The starting design is a nanobody that sits against a helical patch of its target, a DUF5615 domain-containing protein from Katanobacteria. Its CDR1, CDR2 and framework residues gather around the helix, while CDR3 also reaches neighbouring strands and a loop. Every structure and outcome described here is computed rather than measured.

Target sequence: MLKLLLDANISPETARFIRSLNINTKSLIEENLSGITDEEVVALAKKEKQVILTFDFDFGYIYQLKEQDKLGVVVLRIKDQTVESANSHLERFFNYIKQKKLNLSDTMAIIEEDKYRIHQKHK

Starting nanobody: DVQLVESGGGLVQPGGSLRLSCAASESIKDDDTMAWYRQGPGEQRELVAVIFRSDRTNYADSVKGRFTISRDNAKNMVYLLMSNLRPEDTAVYYCNRLEEDPWGQGTQVTVSS

Backbone model:
Amino acid sequence: MLKLLLDANISPETARFIRSLNINTKSLIEENLSGITDEEVVALAKKEKQVILTFDFDFGYIYQLKEQDKLGVVVLRIKDQTVESANSHLERFFNYIKQKKLNLSDTMAIIEEDKYRIHQKHK
Amino acid sequence: DVQLVESGGGLVQPGGSLRLSCAASESIKDDDTMAWYRQGPGEQRELVAVIFRSDRTNYADSVKGRFTISRDNAKNMVYLLMSNLRPEDTAVYYCNRLEEDPWGQGTQVTVSS
Repeated sequence: MLKLLLDANISPETARFIRSLNINTKSLIEENLSGITDEEVVALAKKEKQVILTFDFDFGYIYQLKEQDKLGVVVLRIKDQTVESANSHLERFFNYIKQKKLNLSDTMAIIEEDKYRIHQKHK
Repeated sequence: DVQLVESGGGLVQPGGSLRLSCAASESIKDDDTMAWYRQGPGEQRELVAVIFRSDRTNYADSVKGRFTISRDNAKNMVYLLMSNLRPEDTAVYYCNRLEEDPWGQGTQVTVSS
């Protein structure tokens, strides 16, 4: 079952939207954890078996450097970062993940304007 | 399209040093973060070093303390200084931005005892 941790650059309005899609979701903003470091965000997500959702490319590189650990990361790489735009892209992405039955728990997904880039560590 | 051209590879003895260079065909400021990857024989390409927009750096554990990534934005250059090289560092080295296609041809580093 998919569980998300929303980085502080993702609006709580998006957290509410994702919850309306029946996805277990926590927001760093709603948890009053906006000031923690990227390393602390990763540690929290690993402990709770959550997939990180963020606009920040740094988490993509953290995913790649953490070869030994299971980590799931979804990076929004879109020009229009309004709540409406982000929610629209995320709804389409989660429908795609559901249809394909993809497991995000050890996956880096990059949501781009017109495509997804999916990276998994196994050969 | 930004084209990335790697150079500076070669044959070196264990314990030796090399400096790799990555030349970009145009300004890389739009994304700012650049990385070095490597691919050994029969292996998957792996990230070895990253330099972020803030000039913060991070490294794979296997190279930490031995490799240094740096850049010169005025020249559109990214560098990887490799020291205390080991046979397991033998690979084709690539610069890239979060595994974007297309990749350059890379530069071969061979560490042979």

Residues are numbered sequentially along each chain, not by an antibody scheme. Target Y61 lies among binder T33, A35, L47, V50, F52 and L98. Binder Y37 and E99 hydrogen-bond to target Q64, and binder E100 forms a salt bridge with target R77. Each step changes the baseline, the best design so far, and is compared with it.

The first step is T33Y in CDR1, where the threonine rests against target Y61. The variant ranks worse, and the model cannot place it reliably. A tyrosine ring may be too large for this spot.

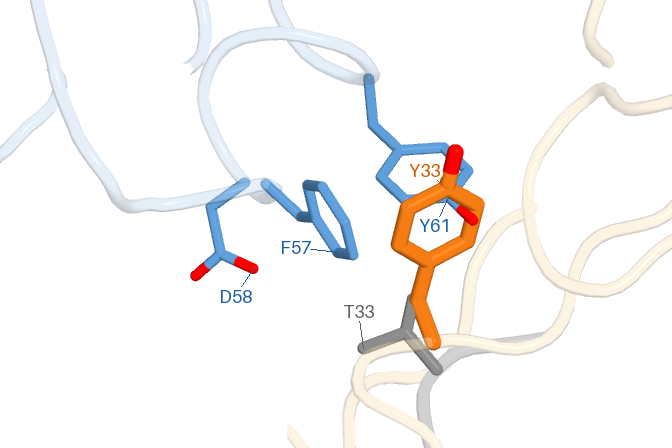
T33Y overlaid on the baseline pose near target F57, D58 and Y61, with the old side chain gray, the new one orange and target residues blue. In every panel, a dashed line is a polar contact in that particular model; the text counts only contacts that most of the models share.

The second step combines D31N, F52N and R97K. Binder D31 has no stable contact, F52 in CDR2 lies against target D58 and Y61, and R97 grazes Y61. The set is predicted to be deleterious and yields no trustworthy pose. Losing the phenyl ring is a plausible cause, though the changes cannot be separated.

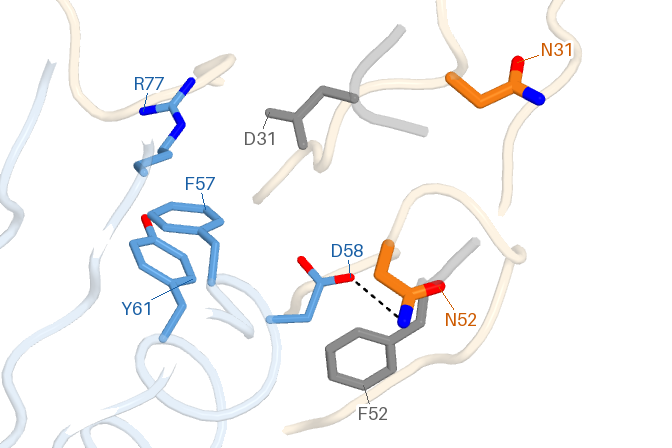
F52N and D31N, with target F57, D58, Y61 and R77.

Y59N, L98I and D101N follow. Binder Y59 only brushes target L65, and D101 has no lasting partner. L98, in CDR3, touches target F57, G60, Y61, M108 and I110, and its backbone hydrogen-bonds to Y61. The variant is less likely to bind, by the model, and its placement is uncertain. Isoleucine branches close to the backbone and may fit poorly here, but it is not tested alone.

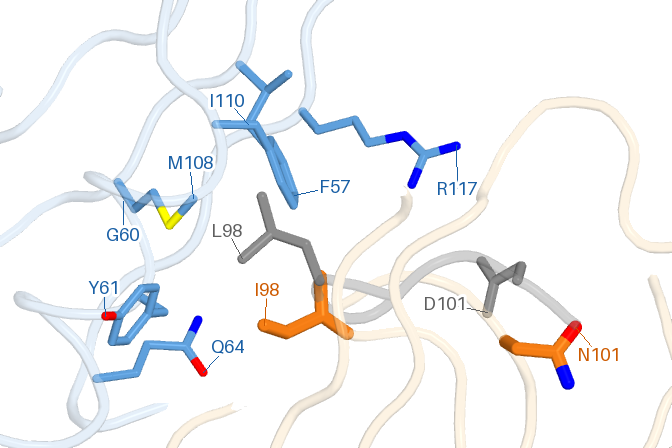
L98I and D101N, with target F57, G60, Y61, Q64, M108, I110 and R117.

V50S alters a CDR2 valine that contacts target Y61. The modelled interface deteriorates, leaving no dependable pose. A small, polar serine probably covers the aromatic ring less well.

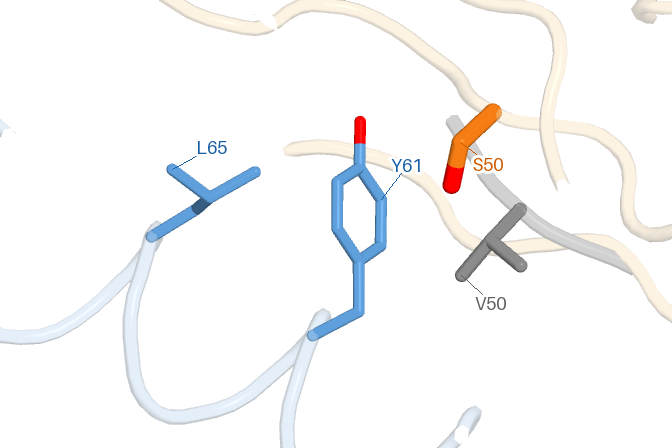
V50S, with target Y61 and L65.

The fifth step makes D31S, V50L and R97G. Of these binder residues, V50 presses against target Y61, R97 skims it and D31 has no steady partner. The combination ranks worse and is not docked convincingly. Leucine could crowd Y61, or glycine could loosen the base of CDR3.

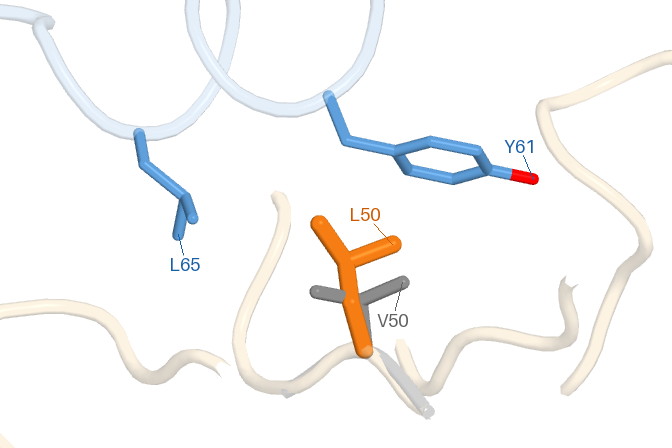
V50L overlaid on the baseline pose, with target Y61 and L65.

F52I, made alone, replaces the ring that meets target D58 and Y61. It is predicted to be damaging, and the binding mode becomes unclear. Since isoleucine is also nonpolar, the position seems to depend on size or shape as well.

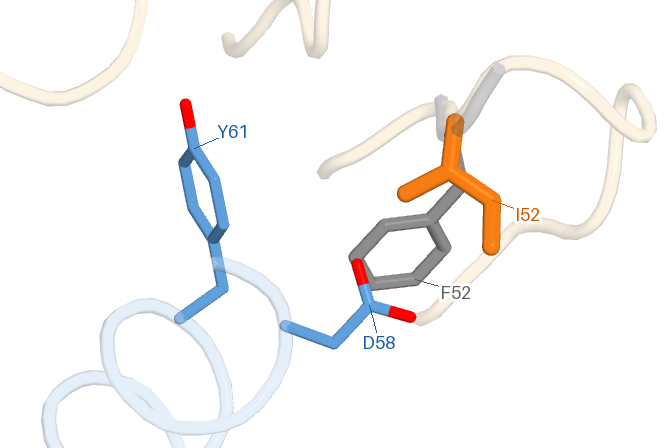
F52I overlaid on the baseline pose, with target D58 and Y61.

Y59R changes the CDR2 tyrosine at the fringe of target L65 and is predicted to be neutral. The arginine touches L65 just as lightly, and binder E100 gains close contact with target R77. So peripheral a side chain probably contributes little. The starting design remains the baseline.

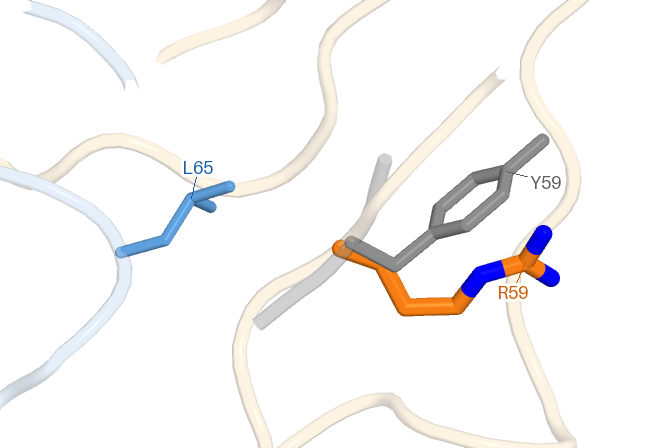
Y59R, with target L65.

The eighth step is L98M, at the CDR3 leucine that spans target F57, G60, Y61, M108 and I110. The modelled interface improves greatly, and this variant becomes the baseline. M98 keeps the F57 contact and the backbone hydrogen bond to Y61, and adds a backbone bond to target R77. Binder E99 also comes against F57. The leucine's other packing is lost, as are the bond from binder Y37 to target Q64, E99's packing with target H119 and the salt bridge from binder E100 to R77. The contacts do not account for so large a gain, though flexible, unbranched methionine may let the loop settle more comfortably.

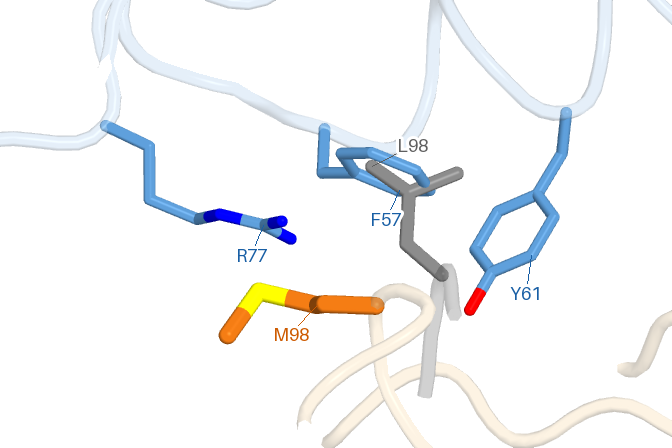
L98M, with the previous binder overlaid on the new pose, near target F57, Y61 and R77.

Next comes E99L, at a CDR3 glutamate that touches target F57 and hydrogen-bonds to target Q64 and H119. This ranks worse and is not kept. L99 retains F57 and forms a backbone bond to target R117. Binder Y37 regains Q64, while binder E46 comes near the like-charged target E67. In this setting, the new contacts may not repay the lost side-chain hydrogen bonds.

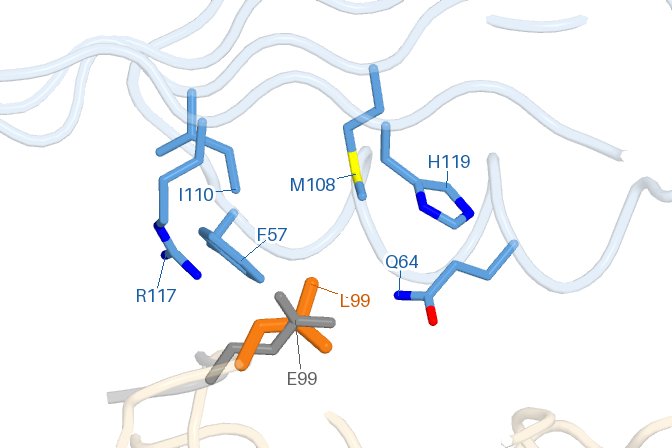
E99L, with target F57, Q64, M108, I110, R117 and H119.

The tenth step joins E99L with N58Q and D101E. In the baseline, binder N58 contacts target L65, E99 engages target F57, Q64 and H119, and D101 has a salt bridge with target R117. The trio is predicted to be advantageous, and all three are carried forward. Binder Q58 hydrogen-bonds to target E39, L99 contacts F57 and R117 as in the previous step, and E101 only grazes R117. Binder Y37 again bonds to Q64, and E46 again nears E67. Because E99L alone ranks worse, the gain appears to need one or both companions, perhaps through glutamine's longer reach.

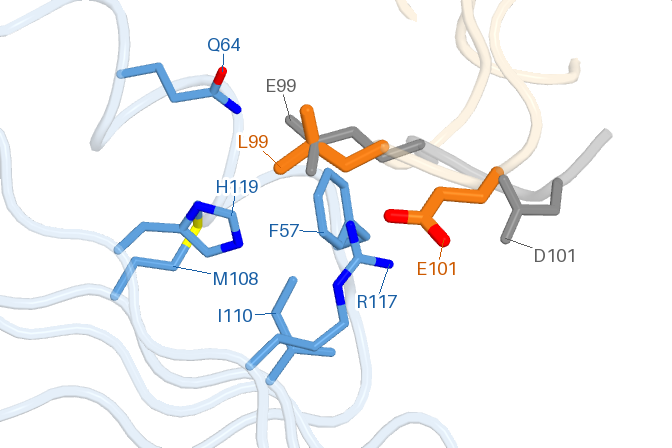
E99L and D101E, with target F57, Q64, M108, I110, R117 and H119.

T33Y is then made on this baseline, where the threonine both contacts target Y61 and hydrogen-bonds to target D58. The variant ranks far worse, with no reliable pose. As in the first step, bulk is the likely problem, and here the threonine's hydrogen bond is sacrificed too.

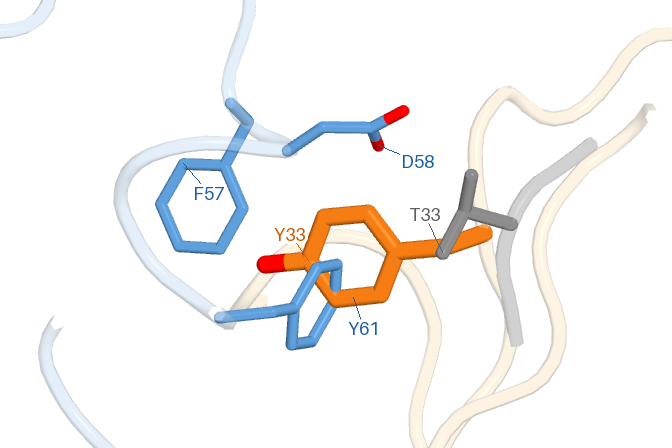
T33Y overlaid on the baseline pose, with target F57, D58 and Y61.

D31L changes a CDR1 aspartate that has no persistent target contact. It is predicted to be deleterious. The leucine finds no partner either, so the contacts leave this result unexplained.

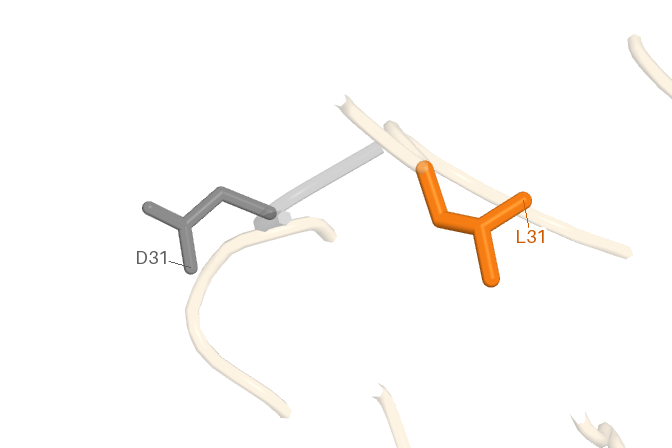
D31L, with the previous binder overlaid on the new pose and no target residue close enough to draw.

The thirteenth step makes F52V, R53I and Y59R in CDR2. Binder F52 contacts target D58 and Y61, R53 forms a salt bridge with target D56, and Y59 brushes target L65. By the model, the variant is much less likely to bind, and no clear pose emerges. Y59R was tolerated on the starting design, so suspicion falls on the lost ring, the lost charge or both.

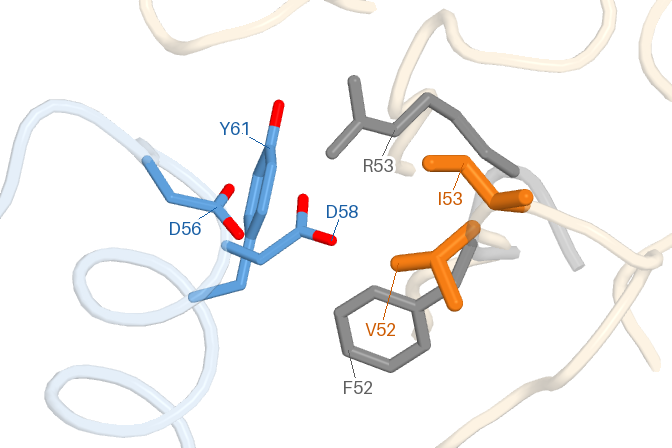
F52V and R53I overlaid on the baseline pose, with target D56, D58 and Y61.

A35P changes the CDR1 alanine that lies against target Y61. It is predicted to be beneficial and joins the baseline. Proline keeps that contact, binder T33 gains packing with target D58, and binder F52 moves from Y61 to target I62. The compact, rigid ring may fill the space better and reseat its neighbours.

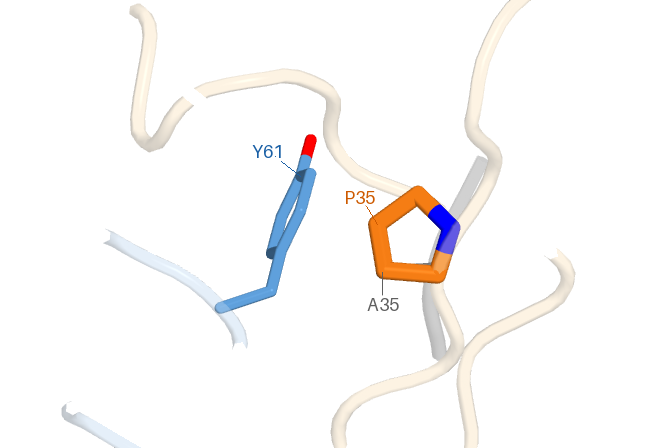
A35P, with target Y61.

V50Y, F52Y and M98A are made together. Binder V50 touches target Y61, F52 touches target D58 and I62, and M98 lies against target F57 and R77, with backbone bonds to Y61 and R77. The modelled interface deteriorates sharply, and the nanobody has no credible placement. Crowding by the tyrosines or a gap left by alanine could be responsible.

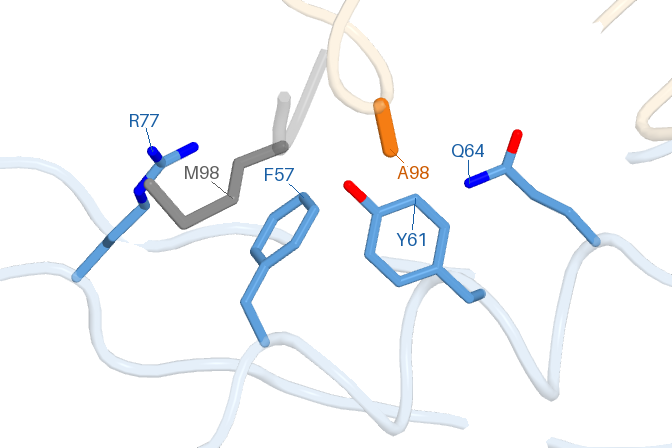
M98A, with target F57, Y61, Q64 and R77.

F52L replaces the ring that now contacts target D58 and I62. This change is predicted to be strongly damaging. Leucine keeps D58 but no longer reaches I62. Binder M98 switches a backbone bond from target R77 to R117, and binder E100 regains its salt bridge with R77. As with isoleucine, an aliphatic side chain seems unable to replace the broad phenyl ring.

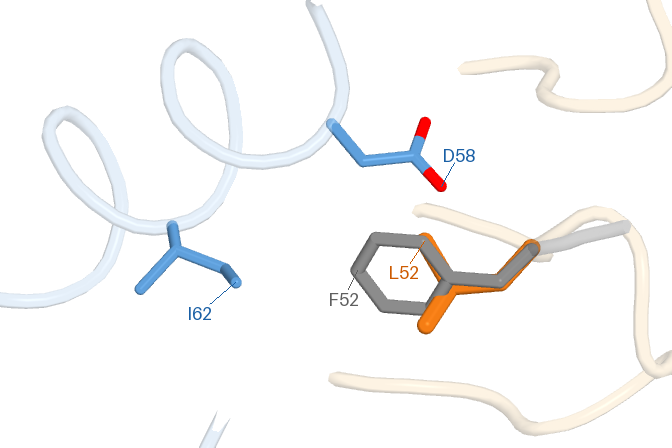
F52L, with target D58 and I62.

The best design overall carries A35P, N58Q, L98M, E99L and D101E. It ranks far better than the start, and its interface is predicted with confidence.

Final nanobody: DVQLVESGGGLVQPGGSLRLSCAASESIKDDDTMPWYRQGPGEQRELVAVIFRSDRTQYADSVKGRFTISRDNAKNMVYLLMSNLRPEDTAVYYCNRMLEEPWGQGTQVTVSS

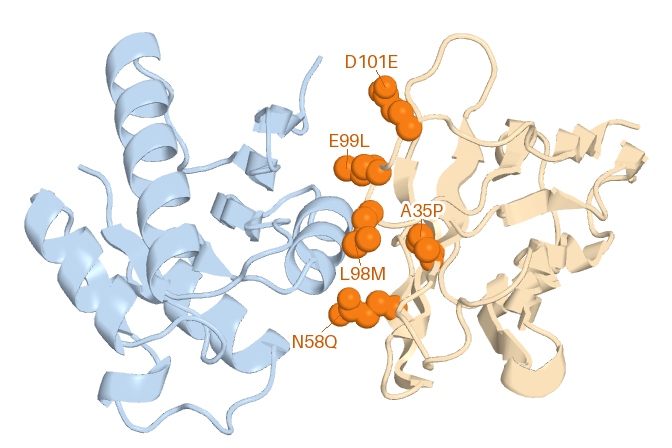
The whole final complex, with the target pale blue, the binder pale orange and side chains that differ from the start as orange spheres.

The predictions favor a close, largely nonpolar fit around target Y61, supplied by binder T33, P35, L47 and V50, with phenylalanine at binder position 52 covering target D58 and I62. In CDR3 they favor methionine at 98, against target F57 and R77, with backbone bonds to Y61 and R77. Leucine at 99 contacts target F57 and H119, but is favored only in the company of N58Q and D101E. Polar groups complete the final model: binder T33 bonds to target D58, binder Y37 to target Q64, binder R53 pairs with target D56 and D58, and binder R56 with target E39. The model disfavors tyrosine at binder position 33, serine at 50, isoleucine or leucine at 52, and leucine at 31, even though that position makes no steady contact with the target.